The target was a DUF4376 domain-containing protein from Muribaculaceae.

Target sequence: MQRVQGNPQVALLECTNPVRNRWRVRWDVTTDAYGITSYMEQQLNHRPTVDEIKALISGWISDRTAARILTGFSYDGVPVWLSVENQSNYQRAYTQASLGLPGALPVTFKFGTDDAPVYRTFDTLPELEAFYTAYSAHIQNVQQEGWKAKDNIDLGLYSVD

Starting minibinder: GVEEDERRIAELKQQLVQAQAELEEVAAAMMKIGVDNPKLKREFKRIKDELGSLGPQLKAAQAQLAKDQ

This is the structural model for those sequences.
């Protein structure tokens, strides 16, 4: 599957070669802030069923949600990669600091990229809590956008002949 | 002239769409690998910076076309 530029009036289900039974399914037709229209497109060697279209779009939304959680967060202008491991490490640090455990603060995390690392030290619980709150909100917002996108899949746009 | 402005706008739109698609592909690759990959993180940041540059260039080119019409 691939995102391509095209007409906002593009057919969402198209037979492109009836002899070879070749079909294209399109979804997420989007016009951005610059006036560019694009959409996702998948070529298939059969006419897809409604269930196959739903699975294709739902799977894409799930993958996009996970990718946006991982790559979509910055803190104080620096990228923070929210892998499962990093989320676990940040949660553990916040929990320990919140309990007042000895040695919980200061805590230092590596942000940025391996070529341009930014080592961020949090000296106080309010500082660490602000970071925890920010990345937690990012995860919640991206998850809610994903759930809403799945709920808004309109399979009627891919009507049965 | 107008023709040159329109060609530049079309080129910038193509570059912007391609960069957006590449960013999505790199993010998806990072998710599939499931571990930190410094090359993919670097590529993601490079493409994100490129998008940050292309947006203003497209806006400026659109403004130049409006002046030339």
């Amino acid at each position: 599957m691939q995102r391509v530029q095209g007409n906002p009036q593009v057919a969402l289900l198209e037979c492109t070669n009836p002899v070879r039974n070749r079909w294209r399914v399109r979804w997420d037709v989007t016009t951005d802030a610059y006036g560019i229209t694009s959409y996702m497109e998948q070529q298939l060697n059969h006419r897809p069923t409604v269930d196959e279209i739903k699975a294709l779009i739902s799977g894409w939304i799930s993958d996009r949600t996970a990718a946006r959680i991982l790559t979509g967060f910055s803190y104080d202008g620096v990228p923070v990669w929210l892998s499962v491991e990093n989320q676990s490490n940040y949660q553990r640090a916040y929990t320990q600091a919140s309990l007042g455990l000895p040695g919980a603060l200061p805590v230092t995390f590596k942000f940025g990229t391996d070529d341009a690392p930014v080592y961020r030290t949090f000296d106080t619980l309010p500082e660490l809590e602000a970071f925890y709150t920010a990345y937690s909100a990012h995860i919640q917002n991206v998850q809610q956008e994903g759930w809403k996108a799945k709920d808004n899949i309109d399979l009627g746009l891919y009507s049965v002949d | 002239g107008v023709e040159e402005d329109e060609r530049r706008i079309a080129e910038l739109k193509q570059q912007l769409v391609q960069a957006q698609a590449e960013l999505e592909e790199v993010a998806a690759a990072m998710m599939k690998i499931g571990v930190d990959n410094p090359k993919l993180k670097r590529e993601f940041k490079r493409i994100k910076d490129e998008l940050g540059s292309l947006g203003p260039q497209l806006k400026a080119a659109q403004a130049q076309l409006a002046k030339d019409q």

The structures and effects that follow are all a model's predictions, and none was measured in an experiment.

## Variant 1: M30L

We began with M30L, in the binder's first helix. The model could not place the starting design reliably on the target, so M30 had no known partners. Scored against the target, this variant showed a predicted loss in affinity. Leucine kept the position hydrophobic with a shorter, branched side chain, but the placement stayed uncertain, leaving no contacts to explain the loss.

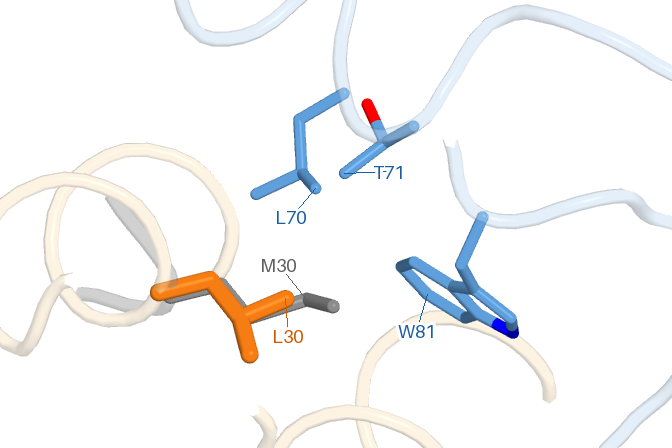
M30L near target L70, T71 and W81, with the old side chain in gray, the new one in orange and target residues in blue. The close-ups each come from a single predicted structure, whose polar contacts are dashed; the text counts only contacts that most of the models share.

## Variant 2: A27M

A27M lengthened a small side chain in the same helix, again with no established partner. Per the model, it probably lowered affinity. Methionine offered more nonpolar surface, yet no dependable docking emerged.

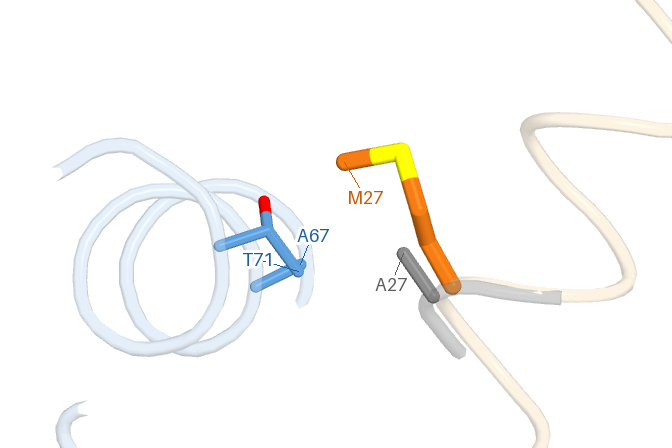
A27M with target A67 and T71.

## Variant 3: K41M

K41M removed a positive charge from the second helix, where the lysine's contacts were likewise unknown. The binder ended up binding worse in the prediction. With neither version firmly placed, we could not tell whether the charge was the cause.

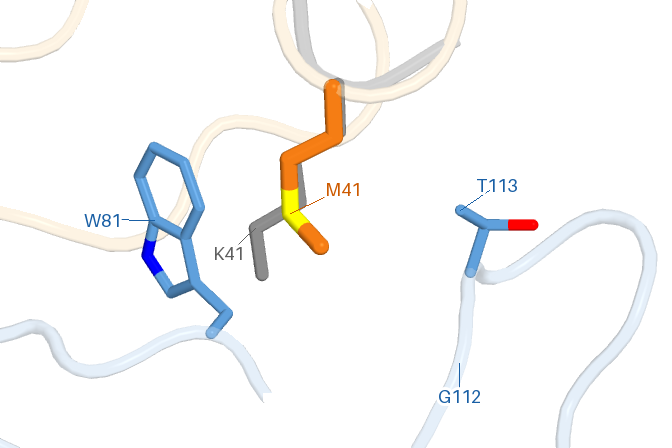
K41M with target W81, G112 and T113.

## Variant 4: P38N

P38N exchanged a second-helix proline, also without assigned contacts, for a polar residue. Predicted affinity was compromised. Proline restrains the backbone, so asparagine may have loosened this end of the helix, although there was no trustworthy complex to check.

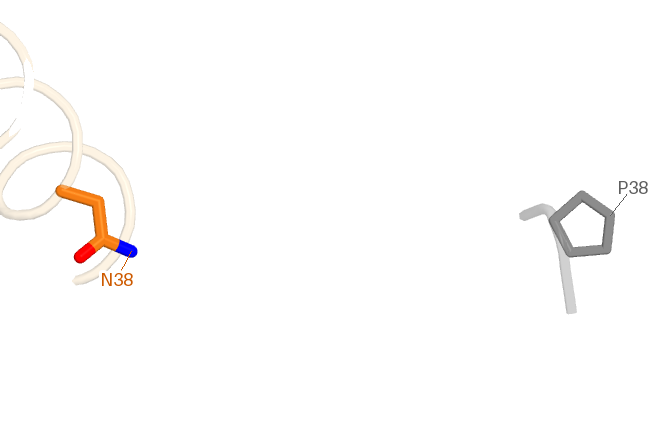
P38N, with the old binder laid onto the new pose and no target residue near enough to draw.

## Variant 5: F44R

F44R put a charge in place of a second-helix aromatic ring whose partners were undefined. Given this mutation, the model expected diminished binding. The docking remained unresolved, and the loss of hydrophobic surface was only a possible reason.

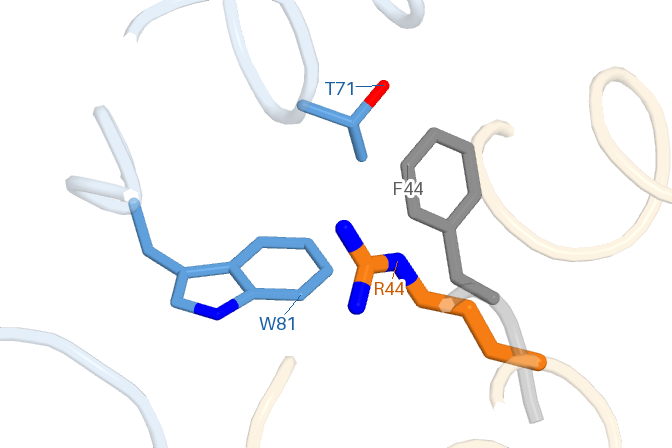
F44R with target T71 and W81.

## Variant 6: V35S/K48Q

V35S/K48Q made the loop between the helices more polar and removed a charge from the second helix. Neither original residue had a known partner. Against the target, the pair gave a computed loss in affinity. The binder still found no settled position, and the two effects could not be separated.

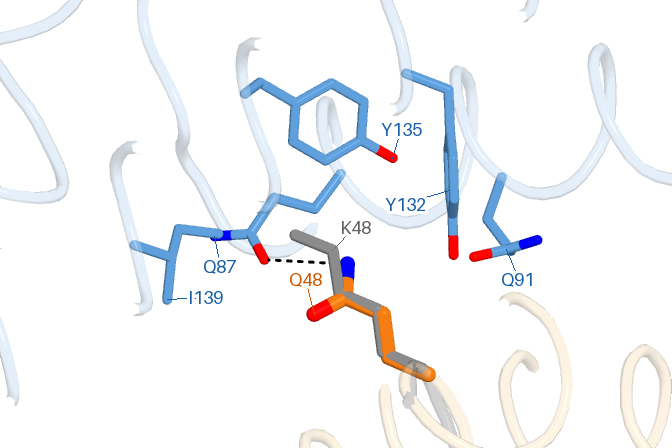
K48Q with target Q87, Q91, Y132, Y135 and I139, the old binder laid onto the new pose.

## Variant 7: A27Y

A27Y returned to that first-helix alanine, still without defined contacts, and installed an aromatic ring. According to the model, it probably lowered affinity. Neither tyrosine nor methionine had anchored the binder from here, and the starting design remained the current lead.

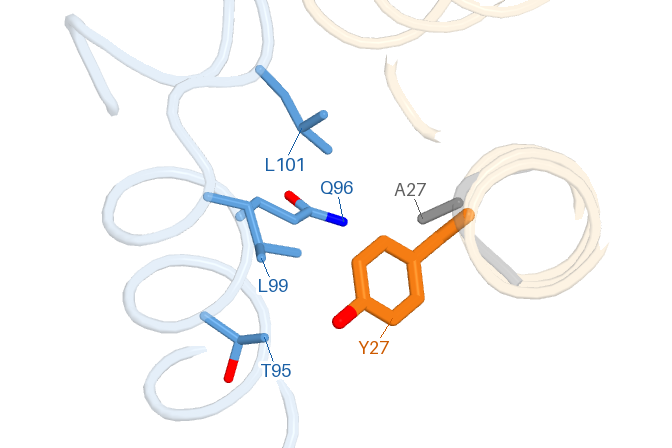
A27Y with target T95, Q96, L99 and L101, the old binder laid onto the new pose.

## Variant 8: M31V

M31V shortened a methionine late in the first helix, whose partners were also unknown. This time the binder was predicted to bind far better. The model now placed it with confidence, with V31 resting against target A66, A67 and L70. A compact hydrophobic side chain plausibly suited that nonpolar helical patch, though the contacts did not show why methionine had fared worse. This became the current lead.

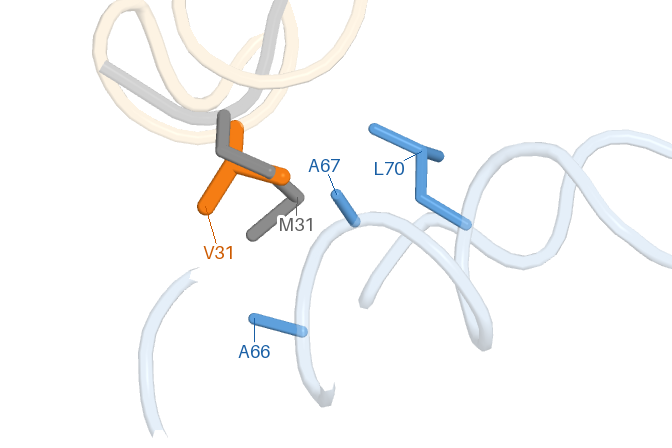
M31V with target A66, A67 and L70.

## Variant 9: V35P/G55L

V35P/G55L changed a loop valine that made no consistent target contact and a second-helix glycine that just grazed target Y34. Predicted affinity was severely compromised, and the model could no longer place the binder. Proline might have distorted the loop, or leucine might have crowded Y34.

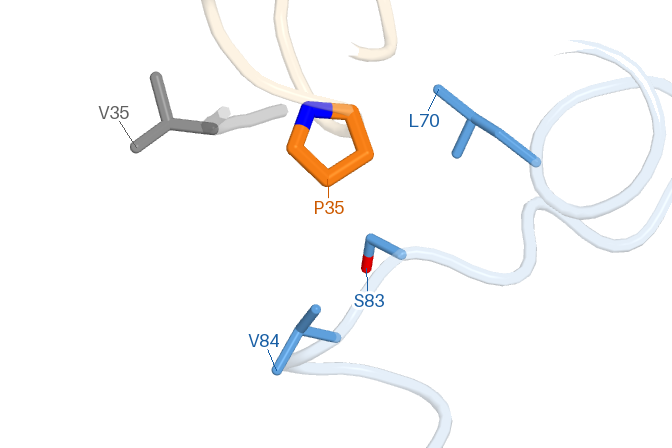
V35P with target L70, S83 and V84, the variant laid onto the earlier design's pose.

## Variant 10: P38K/G55F

P38K/G55F replaced the proline lying against target D114 and, again, the glycine beside target Y34. The model expected greatly diminished binding, and the defined docking disappeared. Both variants with a bulky residue at binder position 55 had now lost it, suggesting little room there, but each carried another mutation that could have been responsible.

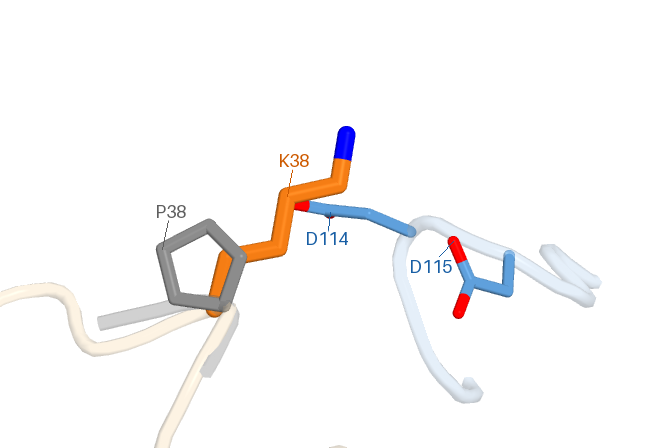
P38K with target D114 and D115, the variant laid onto the earlier design's pose.

## Variant 11: A21D

A21D added a negative charge to the first helix, where alanine had only brushed target R3. Scored against the target, it showed a predicted gain in affinity. D21 lay against target Q2 and R3 and hydrogen-bonded to the R3 backbone. Nearby, binder Q14 gained a hydrogen bond to target Q5, and binder V17 met target R3 and S38. Aspartate probably helped fasten the helix to the target's N-terminal strand, whose backbone offered a hydrogen-bond partner that alanine's methyl could not use. This became the current lead, carrying M31V/A21D.

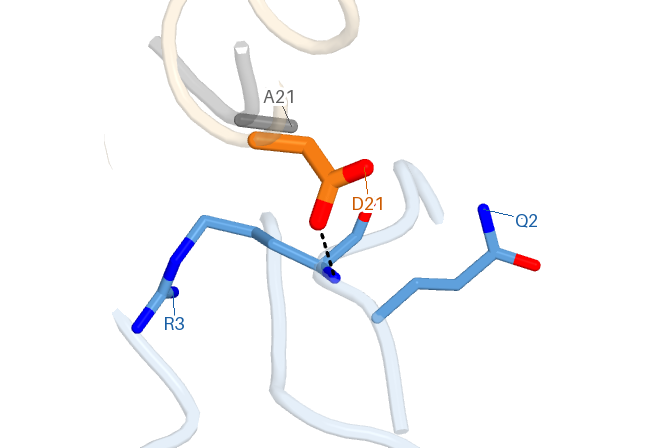
A21D with target Q2 and R3.

## Variant 12: K13D/D21N

K13D/D21N reversed the charge of a first-helix lysine touching target I36 and neutralized the aspartate at target Q2 and R3. Per the model, the pair probably lowered affinity. Both new residues kept those contacts, including the backbone hydrogen bond, but binder Q14, L16 and V17 lost contacts with target Q5, I36 and S38, respectively. Either charge change could have unsettled the helix.

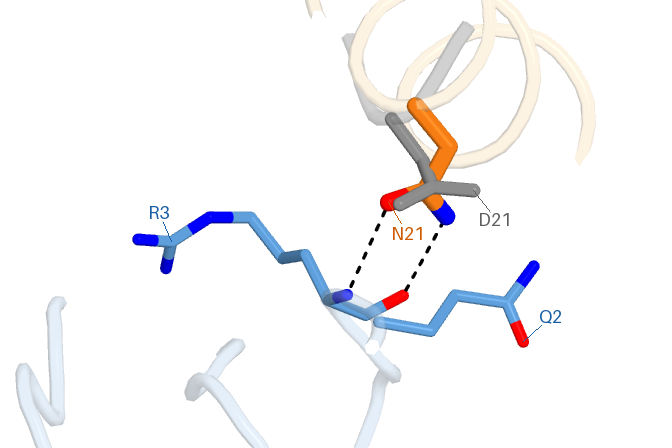
D21N with target Q2 and R3.

## Variant 13: K41R

K41R kept the positive charge on a second-helix residue that leaned against target W81. The binder ended up with worse predicted binding. Arginine still touched W81, but binder V31 lost target L70, binder P38 lost target D114, and binder F44 lost W81. The broader guanidinium group may have nudged its neighbours away from the target.

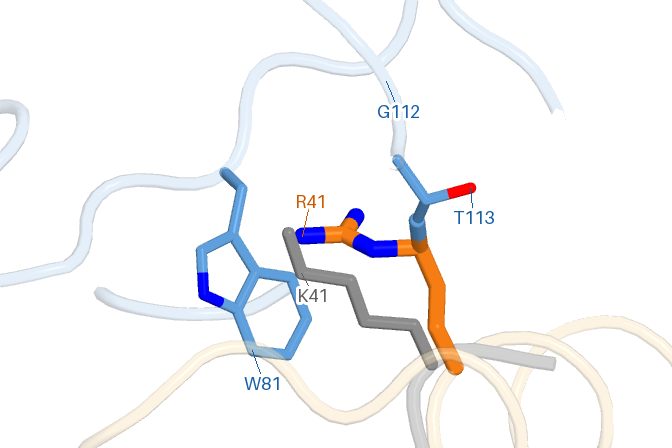
K41R with target W81, G112 and T113.

## Variant 14: L16Y/V31M

L16Y/V31M enlarged a first-helix leucine touching target I36 and restored methionine where valine met target A66, A67 and L70. Predicted affinity was improved. Y16 reached target Y34 as well as I36, while M31 kept valine's partners. Binder E24 gained a hydrogen bond to target W60, and binder V35 gained contact with target L70 and a backbone hydrogen bond to target W81. In exchange, binder M30 and P38 left target T71 and D114, and binder R42 lost its salt bridge to target D115.

Tyrosine's wider reach was an attractive explanation, but neither mutation was isolated in this design. Valine at position 31 was evidently dispensable in this setting. The current lead now differed from the start by L16Y/A21D.

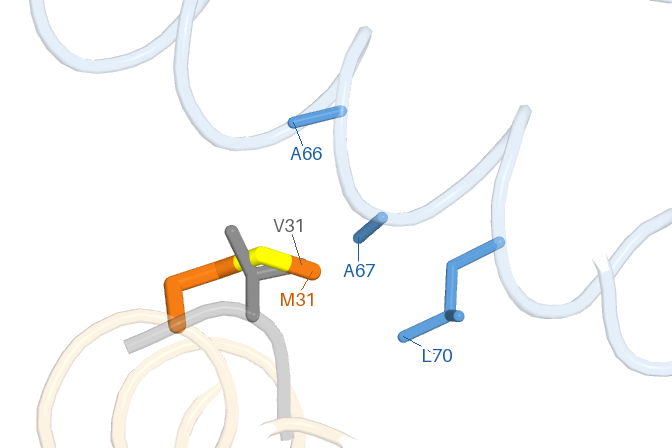
V31M with target A66, A67 and L70.

## Variant 15: A66K

A66K added a charge near the end of the binder's second helix, where alanine had no lasting target contact. Given this mutation, the model expected sharply diminished binding. Lysine found no steady partner either, yet the binder shifted. Its E24 traded target R3 and W60 for a salt bridge to target R68, and its V17 left target Q5. Contacts at the mutated site did not explain the move.

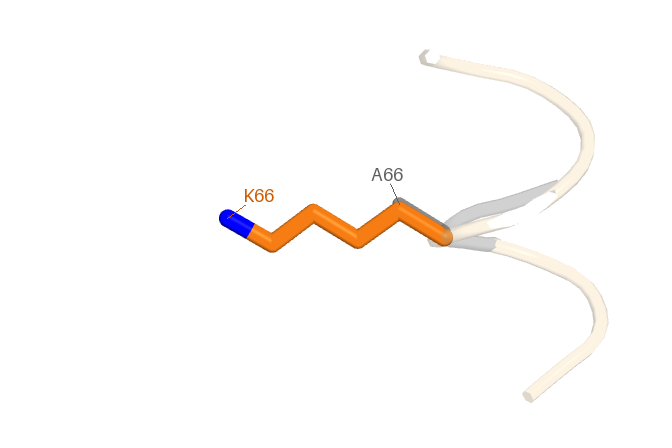
Binder mutation A66K, with the old binder laid onto the new pose and no target residue near enough to draw.

## Variant 16: V17F/Q62H

V17F/Q62H changed a first-helix valine nestled among target R3, V4, Q5 and S38, and a second-helix glutamine hydrogen-bonded to the target Y34 backbone. The pair produced a large computed loss in affinity. F17 no longer reached V4, and H62 touched Y34 without the hydrogen bond. The binder moved, gaining a salt bridge from its K13 to target D32, but its Y16 lost target Y34 and I36, and its E24 lost the salt bridge to R3. An oversized ring, the missing hydrogen bond, or both may have been responsible.

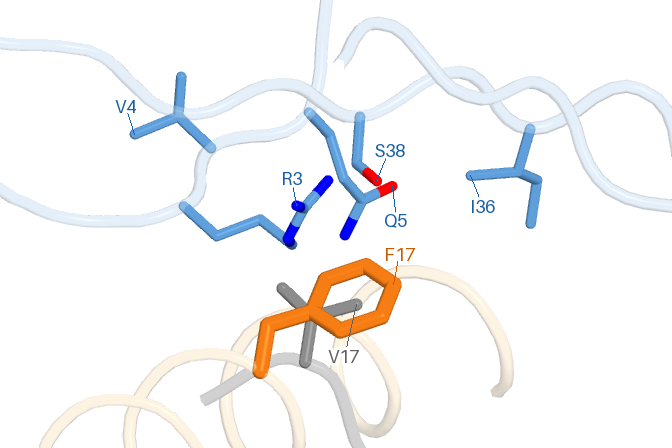
V17F with target R3, V4, Q5, I36 and S38.

## Variant 17: D21S

D21S shortened the first-helix aspartate that met target Q2 and hydrogen-bonded to the target R3 backbone. By the model's estimate, it probably lowered affinity. Serine retained only the contact with R3, without the hydrogen bond. Binder E24 also lost target W60, and binder V35 lost target L70 and W81, although binder R42 and F44 regained target D115 and W81. Serine seemed too short to secure the strand, and it lacked aspartate's charge.

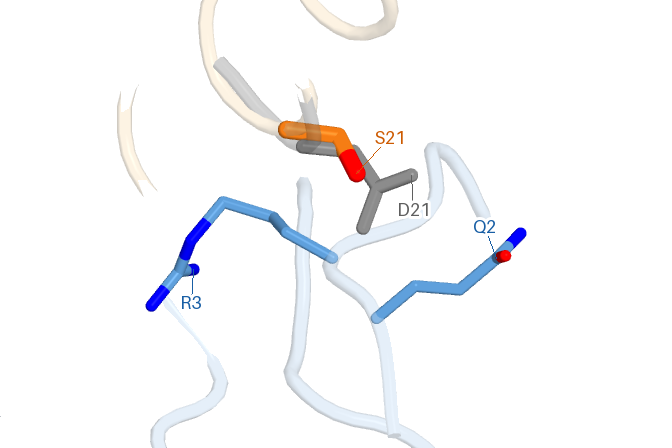
D21S with target Q2 and R3.

## Variant 18: Q20R

Q20R introduced a long, positive side chain where a first-helix glutamine lightly touched target R3 and S38. The binder was predicted to bind far worse. R20 formed a salt bridge with target D32, but binder E24 lost its links to target R3 and W60, and binder V17 lost target Q5. An added positive charge beside R3 may have disrupted more than the new bridge could repay.

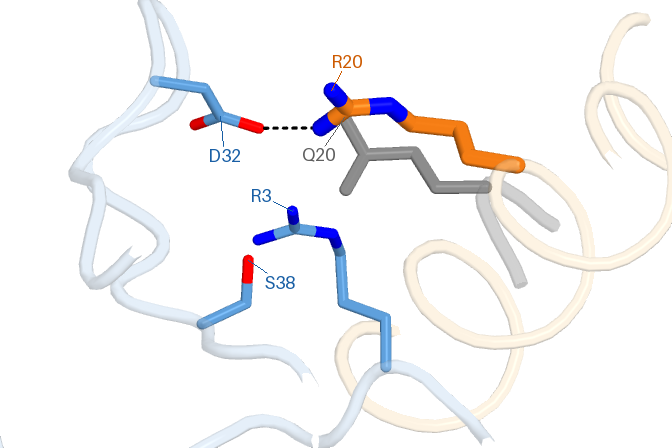
Q20R with target R3, D32 and S38.

## Variant 19: D21S/K45R

D21S/K45R changed the aspartate at target Q2 and R3 together with a second-helix lysine resting against target T113. Predicted affinity was compromised. R45 hydrogen-bonded to T113, but S21 only skimmed Q2 and R3, and binder E24 and V35 lost the same contacts as with D21S alone. The serine was therefore the likely cause, and arginine did not rescue it.

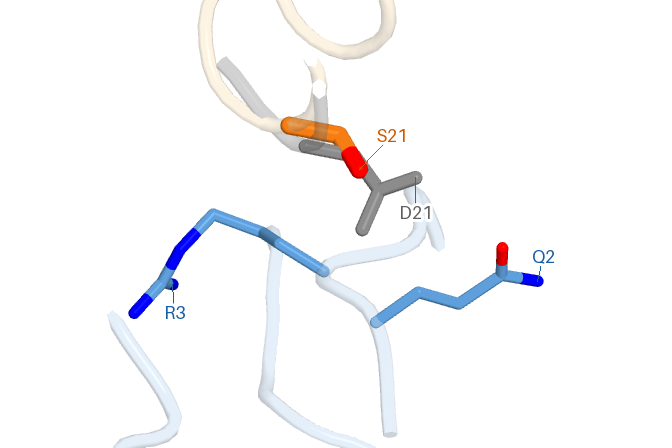
D21S, in the double mutant, with target Q2 and R3.

## What the target asked of a binder

The best design was variant 14, which carried L16Y/A21D and was predicted to bind far better than the start, with a confidently modelled interface.

Final minibinder: GVEEDERRIAELKQQYVQAQDELEEVAAAMMKIGVDNPKLKREFKRIKDELGSLGPQLKAAQAQLAKDQ

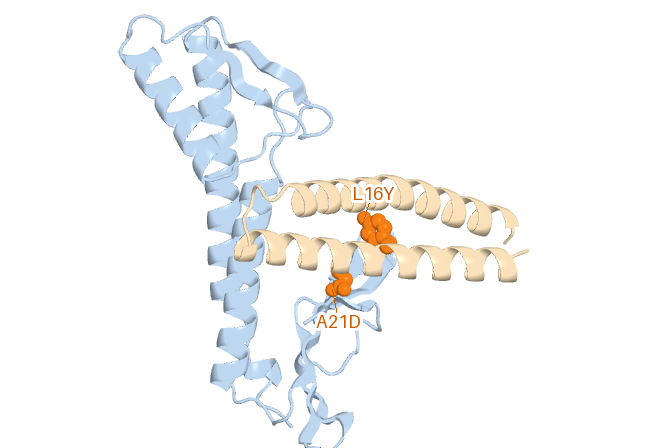
The final complex, with the target in pale blue, the binder in pale orange and side chains differing from the start as orange spheres.

Along the target's N-terminal strand, the predictions favored aspartate at binder position 21, hydrogen-bonded to the R3 backbone. A compact V17 sat beside it, and binder E24 formed a salt bridge to target R3 and a hydrogen bond to target W60. Target Y34 and I36 took aromatic and hydrophobic partners in binder Y16 and L58, while binder Q62 bonded to the Y34 backbone.

The target's A66, A67 and L70 patch accepted a nonpolar residue at binder position 31: valine first settled the docking, and methionine served once Y16 and D21 were present. Binder V35 and F44 extended this surface to target L70 and T71. Around target W81 sat binder M30, D36 and K41, whose lysine also formed a salt bridge to target D114. Several of these positions were never varied, so their roles rested on the modelled structure alone.

The predictions disfavored serine at binder position 21, arginine at 20 or 41, and lysine at 66. Bulky residues at 17 and 55 were suspect too, though tried only in pairs. Above all, the model favored keeping the network around target R3 and W60 intact, since variants that broke it fared worse even when they gained a salt bridge elsewhere.